# Fitting an antibody Fv to an acidic site on a HAD family hydrolase

The site on this HAD family hydrolase from Chloroflexota poses a mixed chemical problem. It consists mostly of loops rich in aspartate and glutamate, with aromatic and aliphatic side chains set among them. A binder has to cover the nonpolar surface without stranding carboxylates that would otherwise be solvated by water.

Target sequence: MIKNPRYPVVLFDWGDTVMYDDPTSTVPMVDWPSVRVVEGVADLLTYLKDSGRQMIIATSATVSDEDQVRAALRRAGIDSYFSKIYCFKNTGISKSEAYYRHILKDLNIPASDVLMVGDSFPRDVQAANMAGIYAVWFSEVSDETLKGKLYTTVHSMQELQALFKSWDKK

Starting Fv: VH: EVQLVQSGAEVKKPGASVKVSCEASGYTSTRGPINWVRQATGQGPEWMGWMFLKRDRAGYAQKFQGRVTLTGDTSISTAYMELSSLRSEDTAVYYCARLLNGKGPGGYYGDSLWGRGTLVTVSS VL: DIVMTQSPSILSASVGDRVTITCRASQTIDDDLAWYQQKPAEAPKLLIYKASSLQSGVPSRFSGSGSGTEFTLTISSLQPDDFGIYYCQQYYKYPWNFGQGTKVEIK

The two are predicted to dock like this:
Amino acid sequence: MIKNPRYPVVLFDWGDTVMYDDPTSTVPMVDWPSVRVVEGVADLLTYLKDSGRQMIIATSATVSDEDQVRAALRRAGIDSYFSKIYCFKNTGISKSEAYYRHILKDLNIPASDVLMVGDSFPRDVQAANMAGIYAVWFSEVSDETLKGKLYTTVHSMQELQALFKSWDKK
Amino acid sequence: EVQLVQSGAEVKKPGASVKVSCEASGYTSTRGPINWVRQATGQGPEWMGWMFLKRDRAGYAQKFQGRVTLTGDTSISTAYMELSSLRSEDTAVYYCARLLNGKGPGGYYGDSLWGRGTLVTVSS
Amino acid sequence: DIVMTQSPSILSASVGDRVTITCRASQTIDDDLAWYQQKPAEAPKLLIYKASSLQSGVPSRFSGSGSGTEFTLTISSLQPDDFGIYYCQQYYKYPWNFGQGTKVEIK
């Protein structure tokens, strides 16, 4: 348990951030032959749970509804880490400034308590930043080390875990 | 000046393999993956996969999985595409390219840079 | 895979004509769409990115529009240098597929 951890609420994109996506599929992920967790995510989720942080799925998935997202997470053995799931079907909002402001309002928390992790710079970083939410761009296919006022870049979940550890030492 | 310099044309028999090289000059080798795209005469370009030299990682289009191997050598800033079990349908111009990426910052990945292409002819 | 479908396959036009090429994606790609021009024996050349942004050095007679699944490339007044093959490409998700092409030819 970390006393008053920086970013006590962590939003995660689902596809290509927590679980690998297949953009050709019209079938909910829970019904695929197999599901795959992104490398290092399970260890990161354990660390964040032990630190006392709340973890939430924030996705724009249009094929899966909330129950199907949770069932896919359950197939992967990681559903218990996530206290809530926001998706297109339960918000009616695609990722945008409005999407993130809706989440802040629903959770009744300030943007400064929230960090967003996702693989899409425009949808997960820029949109979250427009709502005042700090973001981590998770990019496995880029060597860019971009950093801004409200965002930074990591290239692996191990790197992201190291970032949280560095904040928790202070 | 940044550029992608590809190896020369190849003529192969069915069942053989071909290895095409792509040397990146300037800053292109550090800005993201090198993509491989082929184009048969009279057809549209077909994306084959990517090779990220700095991370020594590759990704493949499903169609080419198992037949194509993408590799690189960071010491000479060179990516390689090897296609095995060649068939006459593999006759095409093979390009290495730096392509746009919709998951990155807008103008940050605004580059589009193509090699001149390598003709691979598979003759029966 | 996201399938990109262009229309028409062949477009015959005269110098000075306004021409329009369409591209349809099998699922939303937001505005992550590029248009390329290809001349014989050359690599494709980028004209438009982000569906509507004109690449540096490309004449202003080229324009692009659309988002989601439907996109258009327009040449307001066709010039002799504009004959060739045009491709759309999505870069929303791997694999970054291209359209099958539209040949713009004289007459």
């Amino acid at each position: 348990m970390i006393k008053n951890p920086r970013y006590p609420v962590v939003l995660f994109d689902w596809g290509d951030t927590v679980m690998y996506d297949d953009p050709t599929s019209t079938v909910p992920m829970v019904d695929w032959p197999s599901v795959r967790v992104v490398e290092g995510v399970a260890d990161l989720l354990t660390y964040l749970k032990d630190s006392g942080r709340q973890m939430i799925i924030a996705t724009s998935a249009t094929v899966s509804d909330e129950d199907q997202v949770r069932a896919a997470l359950r197939r992967a053995g990681i559903d218990s880490y996530f206290s809530k799931i926001y998706c297109f079907k339960n918000t009616g909002i695609s990722k945008s400034e409005a999407y993130y402001r809706h989440i802040l309002k629903d959770l009744n928390i300030p943007a400064s308590d929230v960090l967003m992790v996702g693989d899409s710079f425009p949808r997960d970083v820029q949109a979250a930043n427009m709502a005042g939410i700090y973001a981590v761009w998770f990019s496995e296919v880029s060597d860019e080390t971009l950093k801004g006022k409200l965002y930074t870049t990591v290239h692996s979940m191990q790197e992201l875990q190291a970032l949280f550890k560095s904040w928790d030492k202070k | 000046e940044v550029q992608l310099v590809q190896s020369g044309a190849e003529v192969k028999k069915p069942g053989a393999s071909v290895k095409v090289s792509c040397e990146a000059s300037g800053y292109t080798s550090t800005r993201g993956p090198i993509n491989w795209v082929r184009q048969a005469t009279g057809q549209g370009p077909e994306w084959m996969g990517w090779m990220f030299l700095k991370r020594d990682r590759a990704g493949y289009a499903q169609k080419f999985q198992g037949r194509v191997t993408l590799t690189g050598d960071t010491s000479i800033s060179t990516a390689y595409m090897e296609l095995s079990s060649l068939r006459s349908e593999d006759t095409a111009v093979y390009y290495c390219a730096r392509l746009l990426n919709g998951k990155g910052p807008g103008g940050y990945y605004g580059d589009s840079l193509w090699g001149r292409g390598t003709l691979v002819t598979v003759s029966s | 895979d996201i399938v990109m479908t262009q229309s028409p396959s062949i477009l015959s036009a005269s110098v000075g004509d306004r021409v329009t090429i369409t591209c349809r994606a099998s699922q939303t790609i937001d505005d992550d769409l590029a248009w390329y021009q290809q001349k014989p024996a050359e690599a494709p050349k980028l004209l438009i990115y982000k569906a509507s942004s004109l690449q540096s050095g490309v004449p202003s007679r080229f324009s692009g529009s659309g988002s989601g699944t439907e996109f258009t490339l327009t040449i307001s007044s066709l010039q002799p240098d504009d004959f060739g093959i045009y491709y759309c490409q999505q870069y929303y998700k791997y694999p970054w597929n291209f359209g099958q092409g539209t040949k713009v030819e004289i007459k």

All structures and binding outcomes here are computed, and none comes from an assay. The binder's residues are labelled VH or VL and numbered sequentially along each chain, without an antibody numbering scheme.

In the starting model, VH K103 forms salt bridges with target D16 and D119, lies against S120, and shares a main-chain hydrogen bond with F121. VH P105 rests on target F121, W137 and L146. VH F52, K54 and Y109 meet the target loop from V141 to E144, while VL D30 and Y92 contact target R123. Each step mutates the incumbent, the best design so far, and is compared with it.

## Step 1: VH A58T

VH A58, in CDR-H2, has no persistent contact with the target. Following A58T, the complex shows improved predicted binding, and the mutant becomes the incumbent.

Threonine makes no persistent contact either, so the interface does not explain the gain. A β-branched side chain may favor the local backbone shape, but that is conjecture.

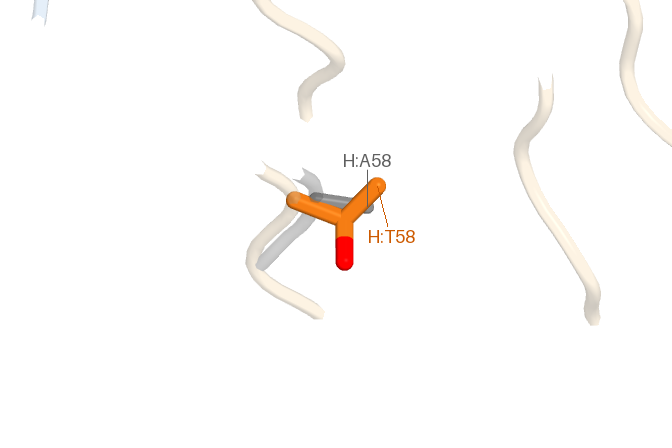
VH A58T, with the old binder laid onto the new pose, the old side chain gray and the new one orange; target residues, blue in other close-ups, are too distant to draw. The close-ups each come from a single predicted structure, whose polar contacts are dashed; a bond that most other predictions lack is treated as absent in the text.

## Step 2: VH Y109N

VH Y109, in CDR-H3, now lies against target S142. Introduced into the binder, Y109N compromises the predicted affinity, so tyrosine stays.

Asparagine finds no lasting partner on the target. The short, polar amide probably supplies too little bulk to cover the neighboring loop or to support CDR-H3 itself.

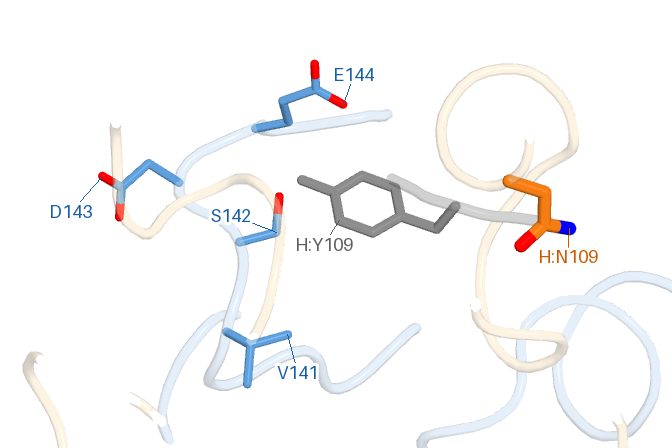
VH Y109N with target V141, S142, D143 and E144.

## Step 3: VH G102P

VH G102 only grazes target P122 and directly precedes VH K103 in CDR-H3. With G102P, the binder is predicted to grip the target better, and the mutation is carried forward.

Proline grazes P122 just as glycine does, so new contacts do not account for the result. Replacing the most flexible residue with the most constrained one may preorganize the loop, lowering the entropic cost of placing K103 between its acidic partners.

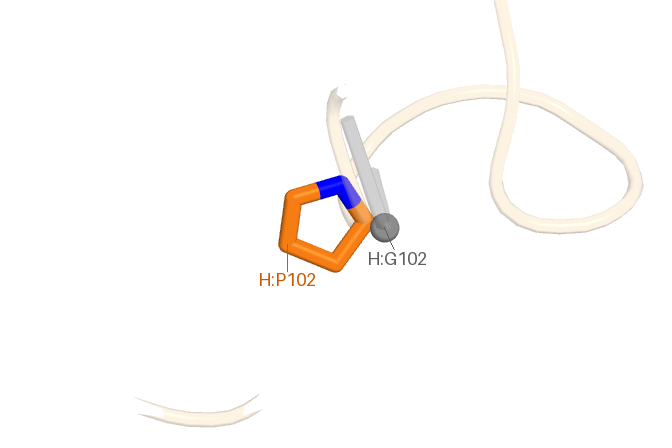
VH G102P, with no target residue near enough to draw.

## Step 4: VH R57H

VH R57, in CDR-H2, forms a salt bridge with target D16, leans on Y20 and hydrogen-bonds to the backbone of D21. Following R57H, modelled binding is impaired, and the incumbent stands.

Histidine keeps the Y20 and D21 interactions but loses the salt bridge, and nearby VH R55 no longer rests against target E39. The shorter, mostly neutral imidazole seems to give up an interaction with nothing in return.

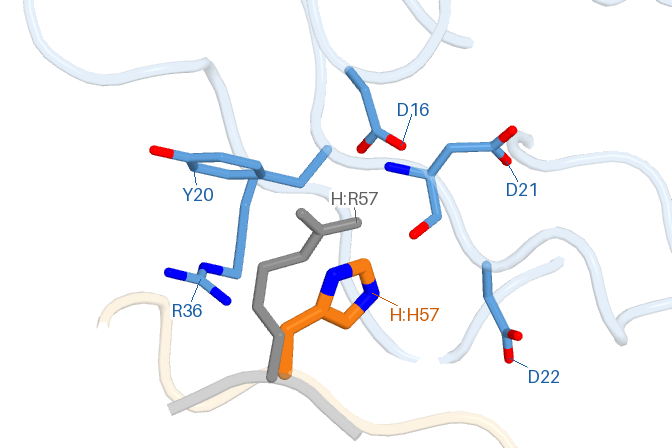
VH R57H with target D16, Y20, D21, D22 and R36.

## Step 5: VH T30N

VH T30, in CDR-H1, makes no consistent target contact in the incumbent. T30N gives a computed affinity that is roughly conserved, and it is not adopted.

Asparagine also stays clear of the target. VH P33 picks up a contact with target V141, to no evident benefit. Exchanging small polar residues at an unengaged position probably changes little.

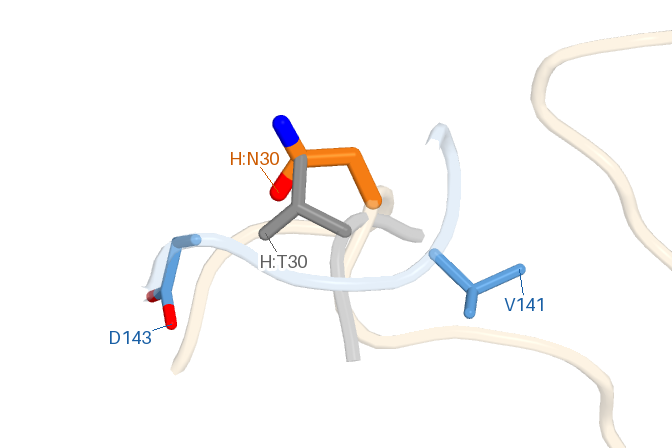
VH T30N with target V141 and D143.

## Step 6: VH P105M

VH P105, in CDR-H3, sits on the nonpolar patch formed by target F121, W137 and L146. With P105M, the binder is predicted to grip the target far worse, so proline remains.

Methionine still reaches F121 and L146 but loses W137. In CDR-H2, VH R55 also loses its packing and salt bridge with target E39, suggesting a disturbance beyond the mutated residue. Hydrophobicity alone appears insufficient here. Proline likely provides both a compact ring that fits against the aromatics and a fixed backbone, and a long, flexible chain offers neither.

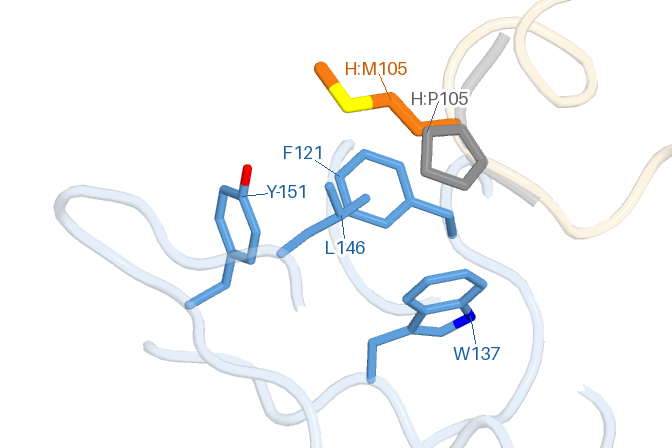
VH P105M with target F121, W137, L146 and Y151.

## Step 7: VH R55L

VH R55, in CDR-H2, forms salt bridges with target E39 and E140, hydrogen-bonds to Y20, and lies against Y20 and E39. Its main chain hydrogen-bonds to target R36. Following R55L, predicted binding is essentially unchanged, and the incumbent keeps arginine.

Leucine retains the main-chain bond to R36 and settles against E140, while the other interactions disappear. Salt bridges must repay the cost of desolvating their charges, so their net worth here may be small enough for nonpolar packing to match.

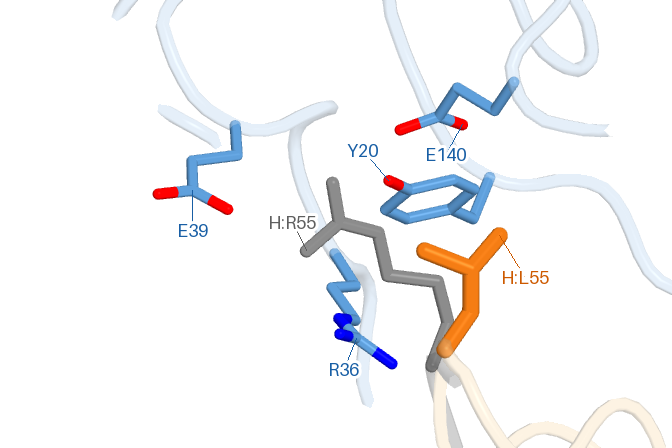
VH R55L with target Y20, R36, E39 and E140.

## Step 8: VH R55K

This mutation keeps the positive charge of VH R55, the residue engaging target Y20, R36, E39 and E140. Introduced into the binder, R55K lowers the expected affinity and is set aside.

Lysine preserves the salt bridges to E39 and E140 and lies against E140, but loses Y20 and the main-chain bond to R36. Since leucine is tolerated, charge cannot be the deciding feature. Arginine and leucine share the R36 bond, which suggests that backbone placement matters. Lysine may also pay for desolvation without recovering as much as arginine does.

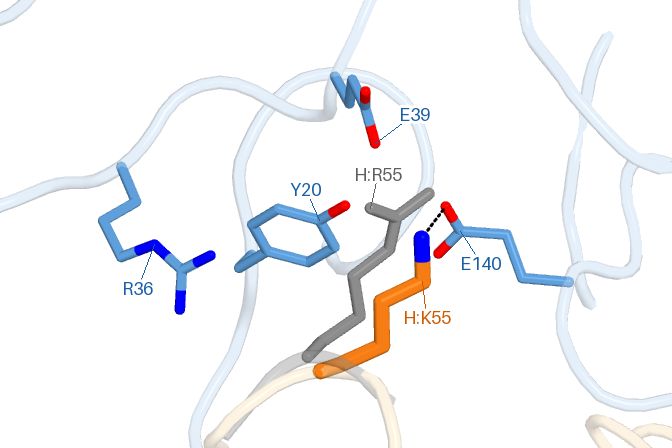
VH R55K with target Y20, R36, E39 and E140.

## Step 9: VH G104L

VH G104, between K103 and P105 in CDR-H3, only brushes target F121, P122 and W137. With G104L, the modelled grip on the target is stronger, and this design takes over as the incumbent.

Leucine lies against W137, and VH P33 gains a contact with target V141. That second contact also appears with T30N without helping, so the likelier cause is leucine covering indole surface that glycine cannot reach.

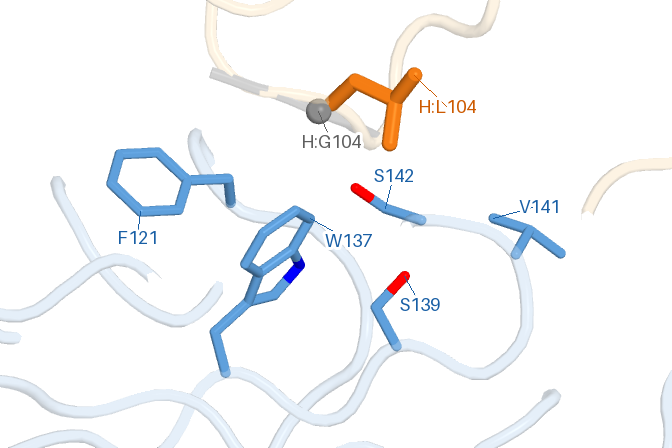
VH G104L with target F121, W137, S139, V141 and S142.

## Step 10: VH Y109L

In the current incumbent, VH Y109 no longer holds a persistent target contact. Following Y109L, the complex shows about the same predicted binding, and tyrosine is retained.

Leucine reaches target E144 without a clear gain. Taken with Y109N, this suggests that the position prefers a sizeable, largely nonpolar side chain, although the two mutations are made in different backgrounds.

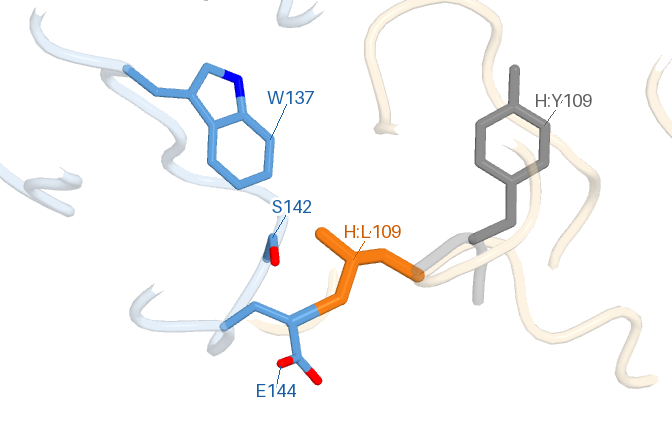
VH Y109L with target W137, S142 and E144.

## Step 11: VH Y108H

VH Y108, also in CDR-H3, has no regular partner on the target. Y108H leaves the computed affinity about where it was and is not carried forward.

Histidine meets target L146, while VH P33 loses V141. These changes may offset each other, or each may be too peripheral to matter.

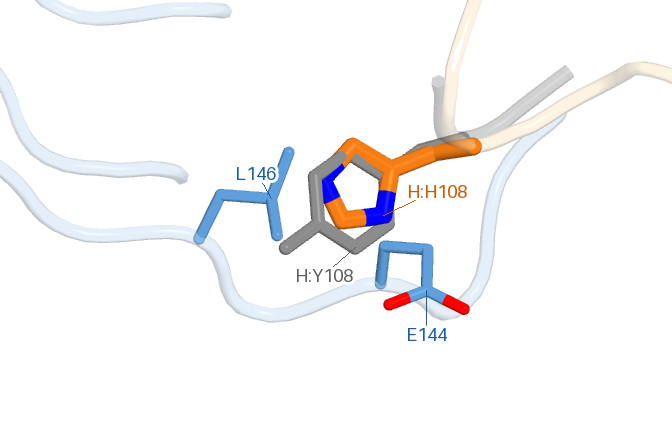
VH Y108H with target E144 and L146.

## Step 12: VH R31L + P33Y

In CDR-H1, VH R31 runs along target V141, S142 and D143 and forms a salt bridge with D143, while VH P33 touches V141. With R31L + P33Y, the binder is predicted to hold the target better, and both mutations enter the incumbent.

Leucine makes no lasting target contact, tyrosine lies against V141, and VH W50 loses its contact with target P23. The aromatic ring may cover V141 more fully, or removing arginine and proline may let the loop settle differently. Neither mutation is tested alone, so the gain belongs to the pair.

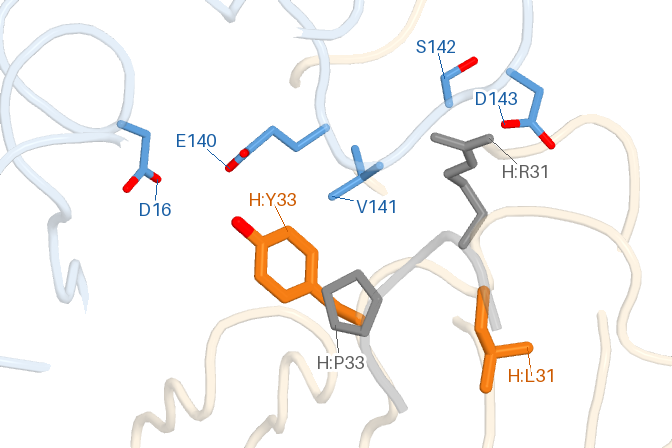
VH R31L + P33Y with target D16, E140, V141, S142 and D143.

## Step 13: VH R57L

VH R57 still engages target D16, Y20 and the backbone of D21. Following R57L, modelled binding is about unchanged, so arginine stays.

Leucine gives up the salt bridge and hydrogen bond but nestles against target Y20 and R36, and VH W50 gains a contact with target D22. The salt bridge is therefore replaceable in the model. Leucine plausibly compensates through extra packing that histidine does not provide.

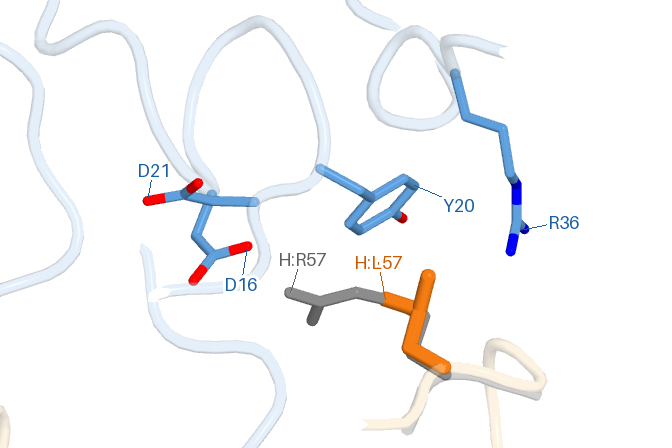
VH R57L with target D16, Y20, D21 and R36.

## Step 14: VH R57N + T58P

Beside VH R57 and its contacts with target D16, Y20 and D21, VH T58 only skims target D22. Introduced together, R57N + T58P compromise the predicted affinity, and the incumbent stands.

Asparagine keeps only the hydrogen bond to the D21 backbone, and proline still skims D22. VH R55 gains a salt bridge with target D16 but loses E39 and its hydrogen bond to Y20, while VH W50 regains target P23. CDR-H2 appears to rearrange. Lost packing at position 57, backbone strain from proline, or both could be responsible.

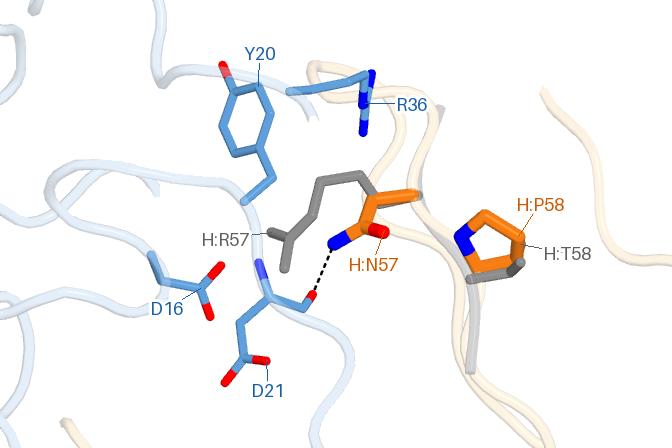
VH R57N + T58P with target D16, Y20, D21 and R36.

## The resulting design

The best design is the incumbent from step 12, carrying VH R31L + P33Y + A58T + G102P + G104L. It is predicted to bind far better than the starting Fv, and its interface is modelled with confidence.

Final Fv: VH: EVQLVQSGAEVKKPGASVKVSCEASGYTSTLGYINWVRQATGQGPEWMGWMFLKRDRTGYAQKFQGRVTLTGDTSISTAYMELSSLRSEDTAVYYCARLLNPKLPGGYYGDSLWGRGTLVTVSS VL: DIVMTQSPSILSASVGDRVTITCRASQTIDDDLAWYQQKPAEAPKLLIYKASSLQSGVPSRFSGSGSGTEFTLTISSLQPDDFGIYYCQQYYKYPWNFGQGTKVEIK

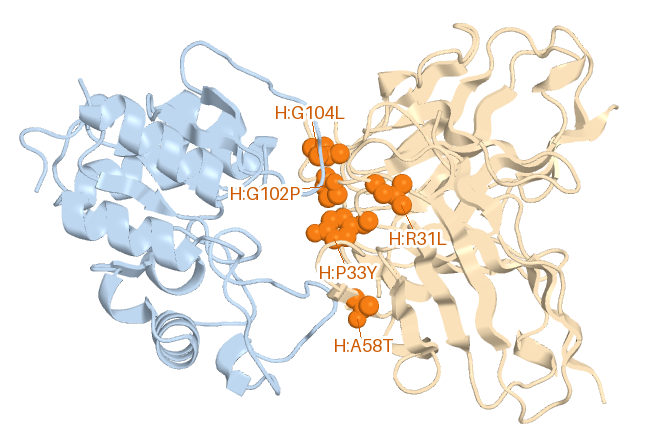
The whole final complex, with the target pale blue, the binder pale orange and side chains that differ from the start as orange spheres.

## What this target wants

The predictions favor a constrained CDR-H3 that combines charge with nonpolar fit. VH K103 pairs with target D16 and D119 in both the starting and final models, though no mutation tests it. Around it, the preferred residues are proline at VH 102, leucine at VH 104 against target W137, and proline at VH 105 on target F121, W137 and L146.

In CDR-H2, arginines at VH 55 and 57 span target Y20 and the surrounding carboxylates, with threonine favored at VH 58. Leucine can replace either arginine individually at little predicted cost, so fit seems to count as much as charge. VH Y33, favored together with L31, joins VH F52 on target V141, while VH S29 and T30 hydrogen-bond to target D143. VH W47, VH Y60 and VL Y94 meet target T24, though their contribution is untested.

The predictions argue most strongly against methionine at VH 105. They also disfavor lysine at VH 55, histidine at VH 57, the VH R57N + T58P pair and asparagine at VH 109. Even on this acidic surface, they favor close packing and a well-placed backbone over positive charge for its own sake.